# A nanobody against a UPF0235 protein, substitution by substitution

Our target was the UPF0235 protein GGR24_001845 from Hansschlegelia, possibly just one domain of it: MSDDPPHPFAERDGRVRLRVRVTPRASRETAGAVAVDADGCAFVPVRLTAPPVEGAANAALAAFLARALRLRKSEVVIASGETSRQKTVEFPADSATTERLRRWLEGLG

Our starting binder was this nanobody: QVQLVESGGGLVQVGGSLRLSCVVSGSIKDLGLMGWYRQAPGKRREMVADIWSGGSTNYAGSVKGRFTISRDNAKKTSYLQMNNVKPEDTGVYYCRLYLFKGYWGQGTQVTVSS

Structure prediction before any mutation:
């Protein structure tokens, strides 16, 4: 496995906390390579087709991640940043999910 | 400022055992997911094992059944018990915290001799 220094997630109490930055009104839904903000914290840039209205973008983000990680949509929660493009998403941290998360992150970019 | 310090590396004979420790210091309350990686000369750093705060573990296929990761949250420490070591286990072993920033230790050398 290659060295992949920044990781855009943390774990607390059996839940993954994943940092995401949303770009709405994109032509298609994609996730880009892991990036780093000014504070040195990693995030996944995500493009969504949804309009730049928080409810629509948040629902689209939850659905996108649920598909990518093979989770139920109800398991993906916007934990912070509901009105911001920089969001933290939470979902359960079982063994299968954490393995899928690692593989998904490795495939970005 | 968070620091990770590995210890316990050294020379070990094929088939032998060695226990690595990683102590986390600094202002951090929740350690979360902790991991061990290794890097052999001329090779890329690879994941060896990780352990979630609830105790669930994952292992690379090459070490499954031989290595055991554990943790002591009160001491902010993770351990890697290496049993039945092989020449291919030689390398620098790094511990890692899975926070939004990359936190790595300095590494500890493990050398398996025949």
């Amino acid at each position: 496995m290659s060295d992949d220094p920044p990781h855009p997630f943390a774990e607390r109490d059996g839940r993954v906390r994943l940092r995401v930055r949303v770009t709405p009104r994109a032509s298609r839904e994609t996730a880009g390579a892991v990036a780093v903000d000014a504070d040195g914290c990693a995030f996944v840039p995500v493009r969504l087709t949804a309009p730049p209205v928080e409810g629509a973008a948040n629902a689209a983000l939850a659905a996108f991640l649920a598909r990518a990680l093979r989770l139920r949509k109800s398991e993906v929660v916007i934990a912070s940043g509901e009105t911001s493009r920089q969001k933290t998403v939470e979902f359960p941290a079982d063994s299968a999910t954490t393995e899928r998360l690692r593989r998904w992150l490795e495939g970005l970019g | 400022q968070v620091q990770l310090v590995e210890s316990g590396g050294g020379l070990v004979q094929v088939g032998g055992s060695l226990r690595l420790s990683c102590v986390v210091s600094g202002s951090i309350k929740d350690l979360g997911l902790m991991g061990w990686y290794r890097q052999a000369p001329g090779k890329r750093r690879e994941m060896v094992a990780d352990i979630w705060s609830g105790g669930s573990t994952n292992y690379a296929g090459s070490v499954k059944g031989r290595f055991t990761i554990s943790r002591d949250n009160a001491k902010k420490t993770s351990y890697l018990q290496m049993n039945n070591v092989k020449p291919e286990d030689t390398g620098v072993y790094y511990c890692r915290l899975y926070l939004f920033k990359g936190y790595w230790g300095q590494g500890t050398q493990v050398t398996v001799s025949s």

The site spanned the target's N-terminal loop, strands carrying F9, E11, R17, R19 and A42, and a helix carrying T98 and R102. The binder's CDR3 lay against the loop and strands, while CDR2 reached E11 and the helix. Numbering runs sequentially along each chain, without an antibody scheme.

Every structure and binding effect here was computed, and none was measured. A script chose the substitutions, and each candidate was compared with the parent sequence, meaning the best design up to that point.

## 1. F100Y

Adding F100Y to the binder was predicted to make binding tighter. This CDR3 ring packed against target P8, F9, A10, R17, R19 and C41, and its backbone hydrogen-bonded to that of A42. Tyrosine kept all of this and added a backbone hydrogen bond with target F9. Since that bond did not involve the new hydroxyl, the benefit may have come from better seating of the loop. F100Y joined the parent sequence.

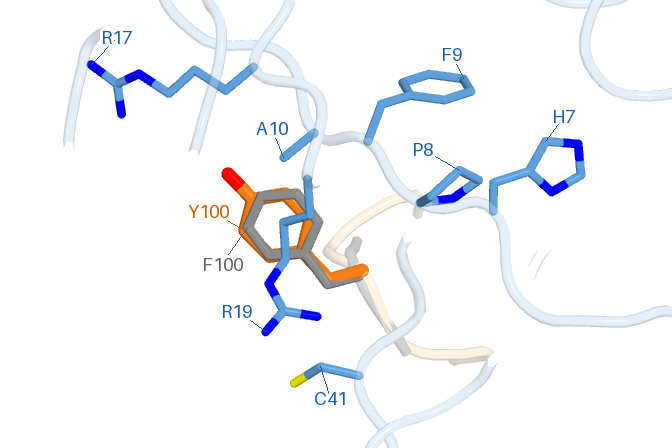
F100Y beside target F9, R17 and R19, with the old side chain gray, the new one orange and target residues blue. The close-ups each come from a single predicted structure, whose polar contacts are dashed; the text goes by what most predictions agree on, which may be fewer bonds.

## 2. S56T

The S56T variant was modelled to bind about as tightly as the parent sequence. In CDR2, serine only grazed target S95, and so did threonine. The extra methyl apparently found little to do, and serine stayed.

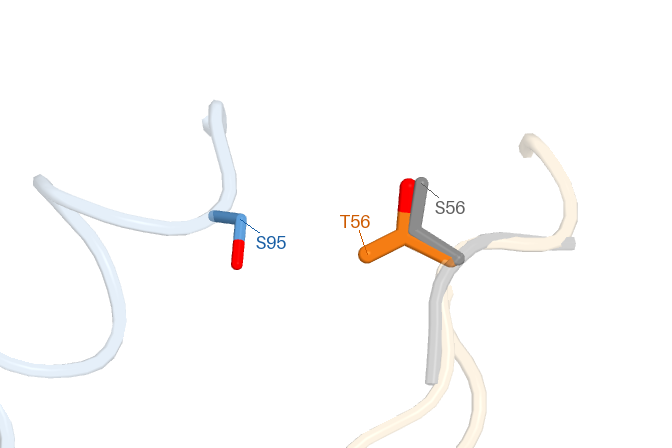
S56T near target S95.

## 3. Y98D

For Y98D, the computed binding outcome was a loss. The CDR3 tyrosine had rested against target H7 and F9 and hydrogen-bonded to target R102. With aspartate, the complex could not be placed reliably. A short acid probably could not replace the ring's reach in this arrangement.

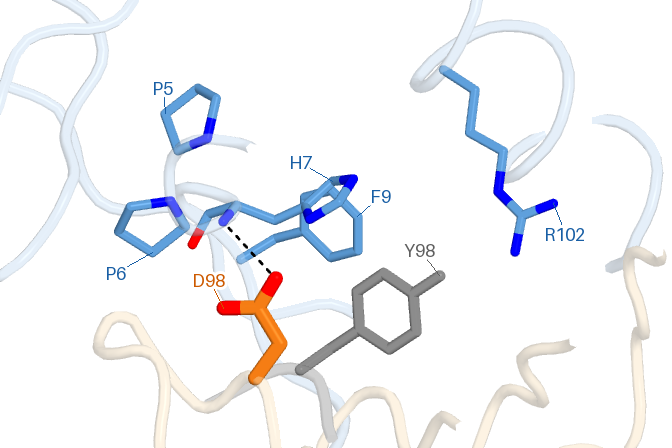
Y98D with target H7, F9 and R102.

## 4. S53K

Introducing S53K was expected to weaken binding greatly. This CDR2 serine had hydrogen-bonded to target E11 through both backbone and side chain, and lysine left no dependable pose. You might expect lysine to suit a glutamate, but its length was probably hard to accommodate so close in.

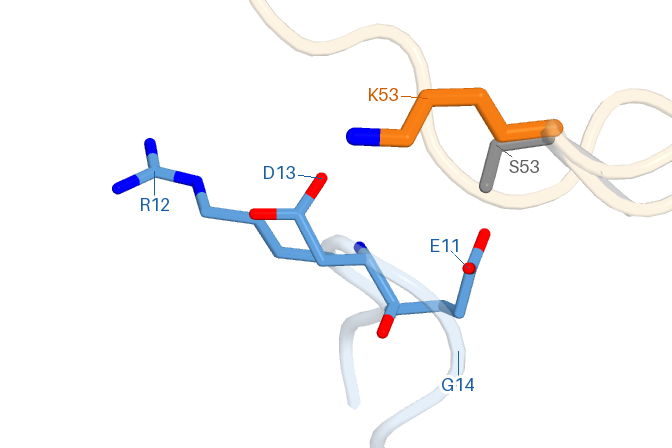
S53K near target E11 and D13, overlaid on the parent's pose.

## 5. G32D

The G32D variant was predicted to bind far less tightly than the parent sequence. The CDR1 glycine had just brushed target E11, and the variant's placement was uncertain. Aspartate may have added both bulk and repulsion beside that glutamate.

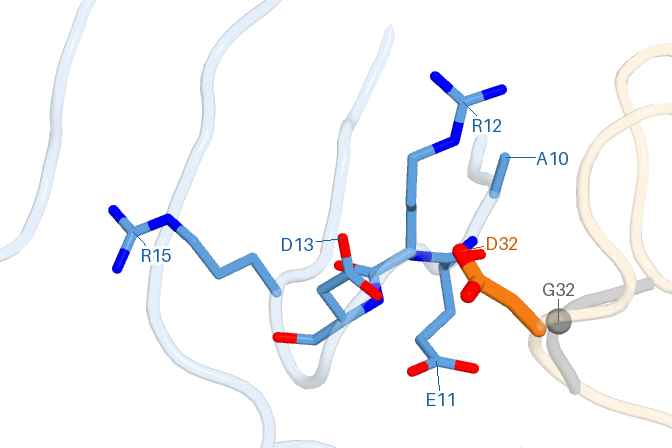
G32D near target E11 and D13, overlaid on the parent's pose.

## 6. Y98E

With Y98E, the modelled result was a large loss in binding. No convincing pose replaced the tyrosine's contacts with target H7, F9 and R102. Lengthening the acid by one carbon did not help, which suggested that charge alone could not stand in for the ring here.

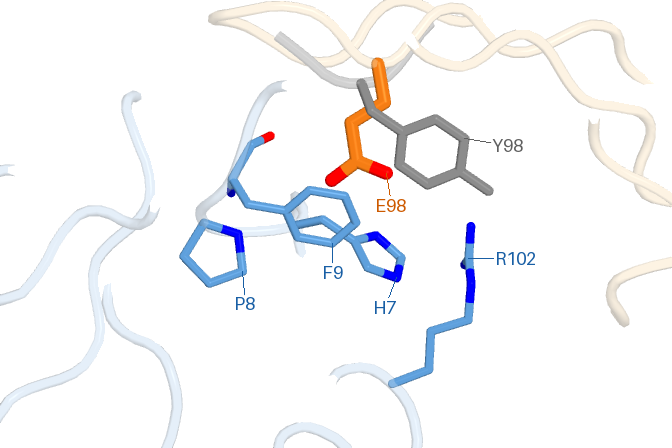
Y98E with target H7, F9 and R102, overlaid on the parent's pose.

## 7. R96F

Putting R96F into the binder was predicted to make binding much weaker. The CDR3 arginine had lain against target H7 and hydrogen-bonded to it and to the backbone of P5. Phenylalanine gave no reliable pose, plausibly because its ring cannot donate those bonds.

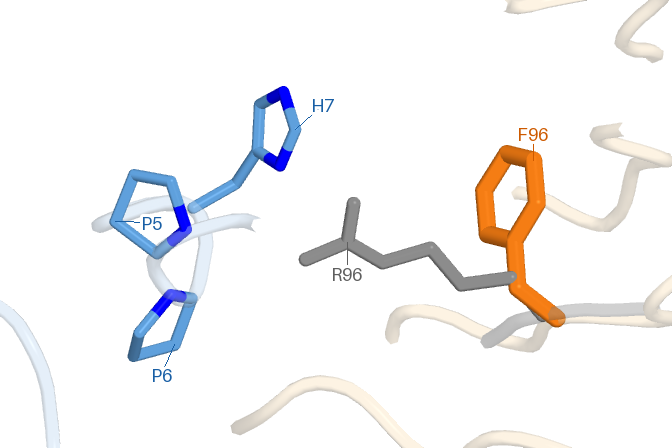
R96F against target P5, P6 and H7, overlaid on the parent's pose.

## 8. D50Y

The D50Y variant bound far less tightly than the parent sequence in the prediction. Binder D50, in CDR2, had formed a salt bridge with target R102. Tyrosine removed the charge and added bulk, and either could explain why no clear pose emerged.

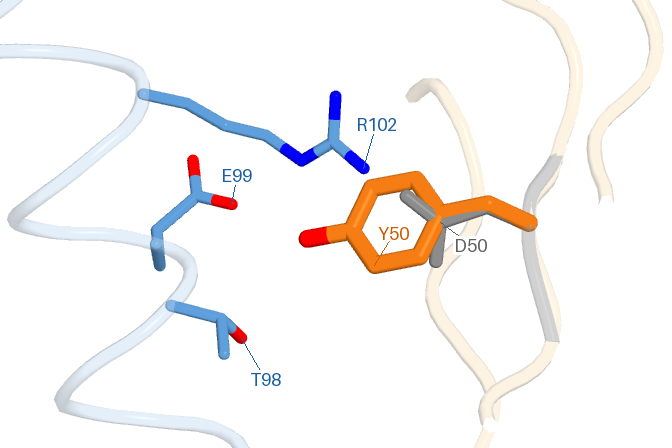
D50Y facing target R102, overlaid on the parent's pose.

## 9. R96D+Y98L+G102Y

For R96D+Y98L+G102Y, the computed outcome was a large loss in binding. In CDR3, R96 had held target P5 and H7, Y98 had engaged target H7, F9 and R102, and G102 had skimmed target P6. The variant had no trustworthy pose. With three substitutions at once, we could not assign the blame to any one.

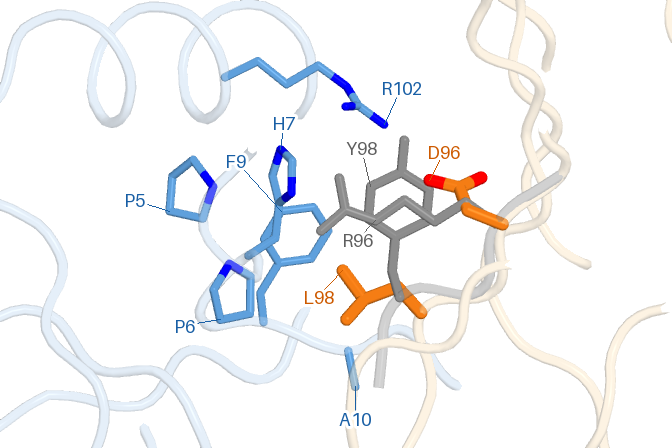
R96D+Y98L near target P5, H7 and F9, overlaid on the parent's pose.

## 10. R96H

Adding R96H was expected to weaken binding sharply. The arginine's bonds to target P5 and H7 gave way to an uncertain pose. Histidine can donate hydrogen bonds, but it is shorter and usually neutral. Taken with the other replacements here, this pointed to a need for arginine's reach or charge in this arrangement.

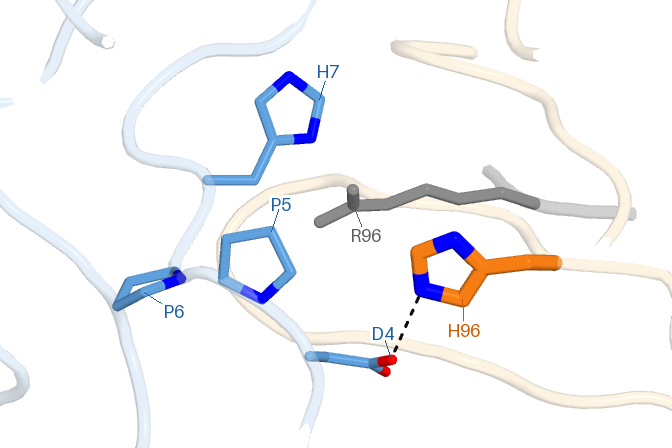
R96H beside target P5 and H7.

## 11. S53N

The S53N variant was modelled to bind much less tightly than the parent sequence. Asparagine is polar too, yet no dependable pose emerged to preserve serine's bonds to target E11. As with lysine, the side chain may have extended too far.

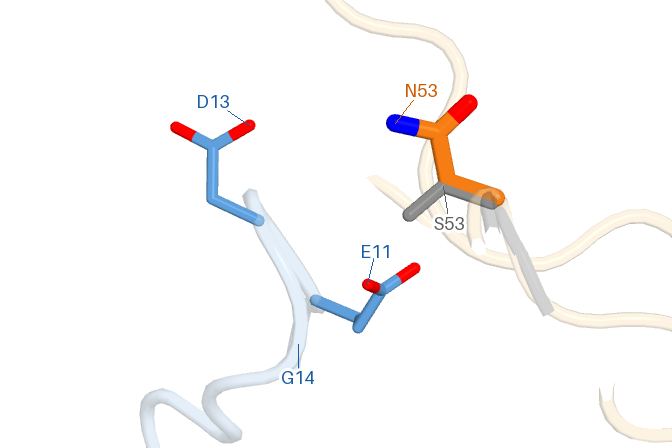
S53N near target E11, D13 and G14, overlaid on the parent's pose.

## 12. K101Y

For K101Y, the predicted binding outcome was a loss. Both side chains packed on target G40 and C41, but only the CDR3 lysine hydrogen-bonded to the backbone of D39. That missing bond was the likely cost.

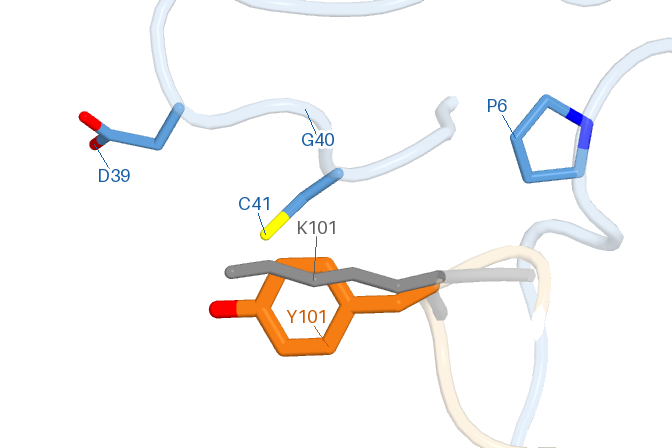
K101Y with target D39, G40 and C41.

## 13. G102R

Introducing G102R was predicted to tighten binding. Where the CDR3 glycine had hardly reached target P6, arginine packed along P5 and P6 and hydrogen-bonded to the backbone of D4. A long, positive side chain plausibly suited this acidic, proline-rich loop. Elsewhere, binder W52 gained contacts with target G14 and D94, and binder N58 with target S95. G102R was carried forward alongside F100Y.

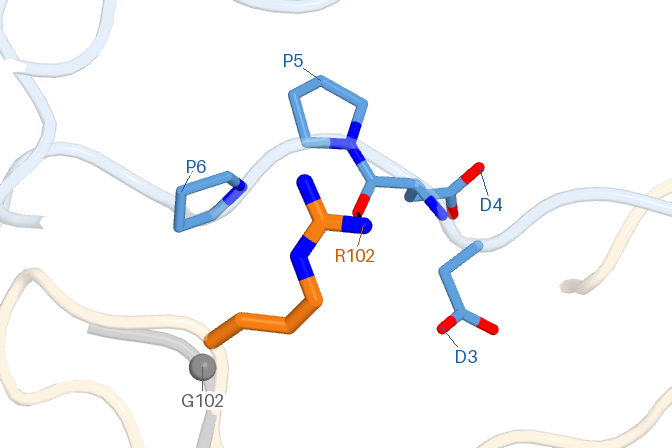
G102R along target D4, P5 and P6.

## 14. W52M

The W52M variant was computed to bind far less tightly than the new parent sequence. The CDR2 tryptophan had spread across target E11, G14, V16, A93, D94 and T98. Methionine gave no reliable pose, probably because a slender chain could not cover that broad patch.

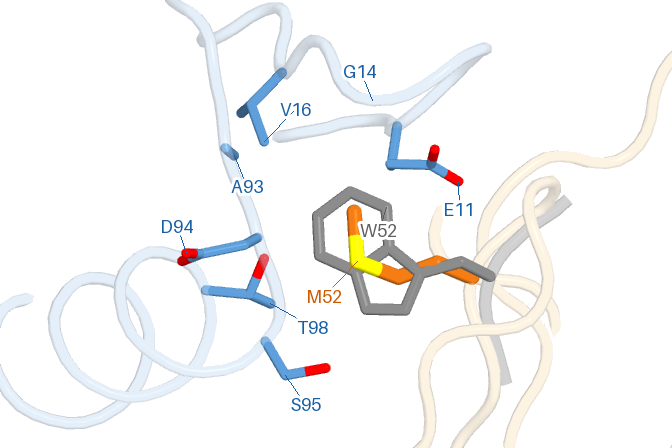
W52M among target E11, V16, A93 and T98.

## 15. K29S

For K29S, the predicted effect on binding was a wash. Neither lysine nor serine made lasting contact with the target from this CDR1 position, so there was apparently little to gain or lose. Lysine stayed.

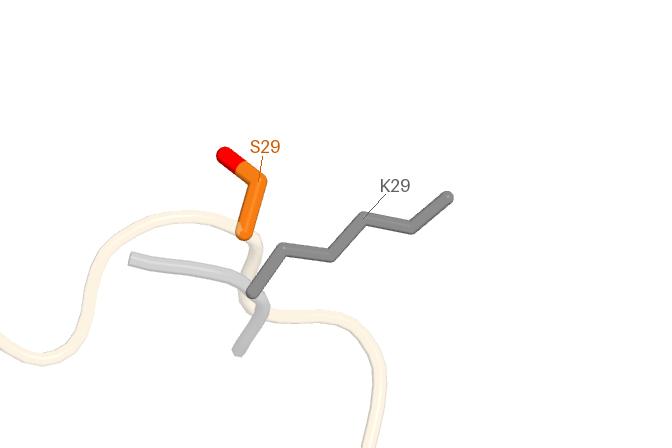
K29S, with no target residue close enough to draw.

## 16. N58D

Adding N58D was expected to make binding much weaker. The CDR2 asparagine had rested on target S95, and aspartate left the pose unresolved. That modest contact hardly explained so large an effect, although repulsion from nearby target E99 was one possibility.

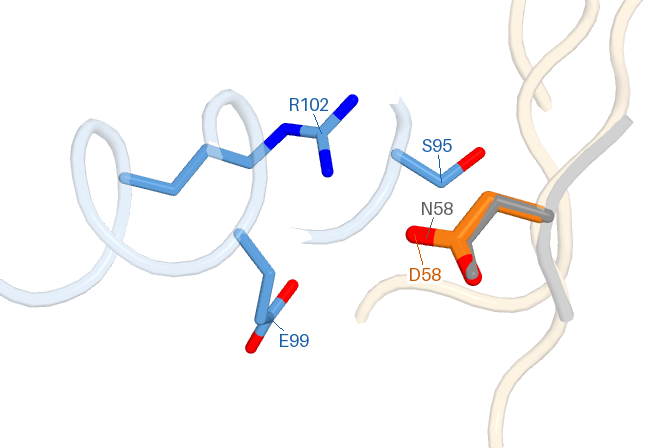
N58D near target S95 and E99, overlaid on the parent's pose.

## 17. W52M+S53V+Y98D

The W52M+S53V+Y98D variant was predicted to bind far more tightly than the parent sequence, and the pose shifted. M52 gave up tryptophan's broad patch and packed on target T98 and R102. V53 packed on target E11, replacing serine's hydrogen bonds to E11 and the D13 backbone. D98 traded tyrosine's contacts for packing on target P6 and a hydrogen bond to the H7 backbone.

CDR1 moved too. Binder D30 met target A10, and binder K29 met target R12 despite their like charges. Binder L33 let go of target F9 and E11, and binder N58 left target S95.

Remember that W52M and Y98D had each been unfavorable alone in earlier parent sequences, while S53V was never tested alone. The combination apparently suited a different seating, and no single substitution could take the credit. All three were carried forward.

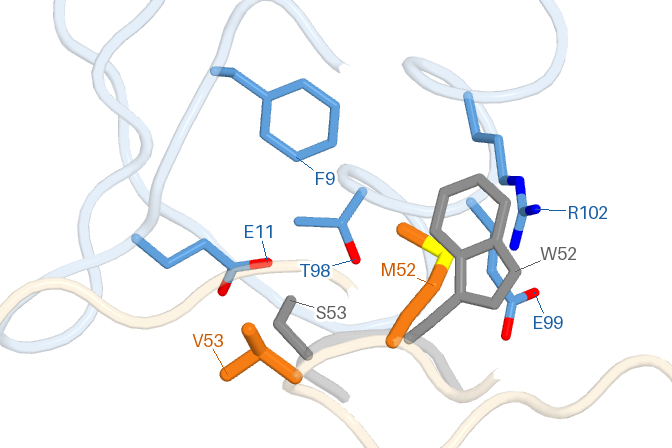
W52M+S53V near target E11, T98 and R102, with the old binder laid onto the new pose.

## 18. L33N+Y100G+K101S

For L33N+Y100G+K101S, the modelled outcome was a large loss in binding. Binder L33 had been packing on target H7 and R102, Y100 on the strands around target F9, R17 and R19, and K101 had bonded to the target's D39 backbone. No credible pose remained. Removing so much side-chain surface probably hurt, but the individual effects could not be separated.

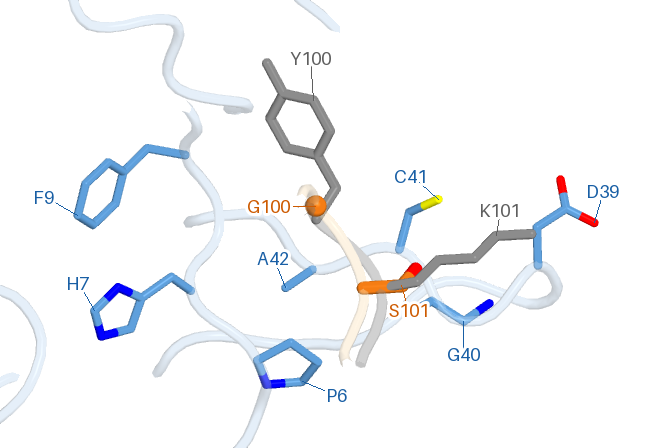
Y100G+K101S near target F9, D39 and C41, overlaid on the parent's pose.

## The resulting design

The best design overall was candidate 17, carrying W52M+S53V+Y98D+F100Y+G102R. It had a confidently modelled interface and was predicted to bind far better than the start.

Its sequence was: QVQLVESGGGLVQVGGSLRLSCVVSGSIKDLGLMGWYRQAPGKRREMVADIMVGGSTNYAGSVKGRFTISRDNAKKTSYLQMNNVKPEDTGVYYCRLDLYKRYWGQGTQVTVSS

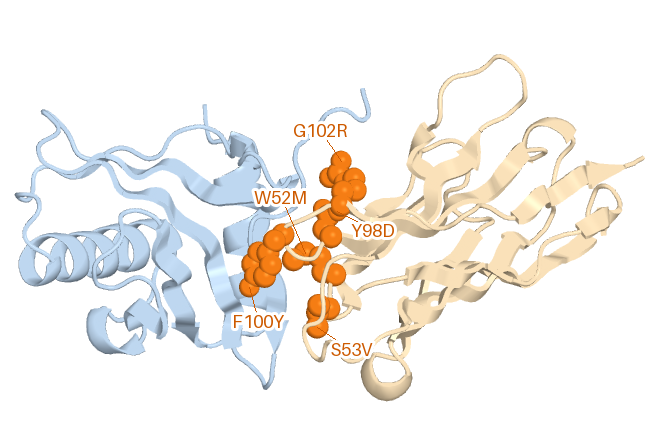
The whole final complex, with the target pale blue, the binder pale orange and side chains that differ from the start as orange spheres.

So what did this target want? In CDR3, the predictions favored an aromatic residue at binder position 100, tyrosine over phenylalanine, lying across target P8, F9, A10, R17 and R19. They favored lysine at 101, reaching the target's D39 backbone. At 102 they favored arginine, which in the final pose bonded to the backbones of target D4 and P5 and formed a salt bridge with D4.

Against the helix, they favored aspartate at binder position 50, paired with target R102. In the final pose, binder L33 also packed on that arginine, binder S56 hydrogen-bonded to target E99, and binder L31 made a backbone bond with target E11.

Binder positions 52, 53 and 98 were best read as a set. The original pose favored tryptophan, serine and tyrosine, while the shifted pose, with the better predicted binding, used methionine, valine and aspartate.

In the original pose, the predictions argued against replacing binder R96, putting lysine or asparagine at 53, or placing aspartate at 32 or 58, near the target's own acids. Those cautions went untested after the shift, and a substitution disfavored alone could still belong in a favored combination.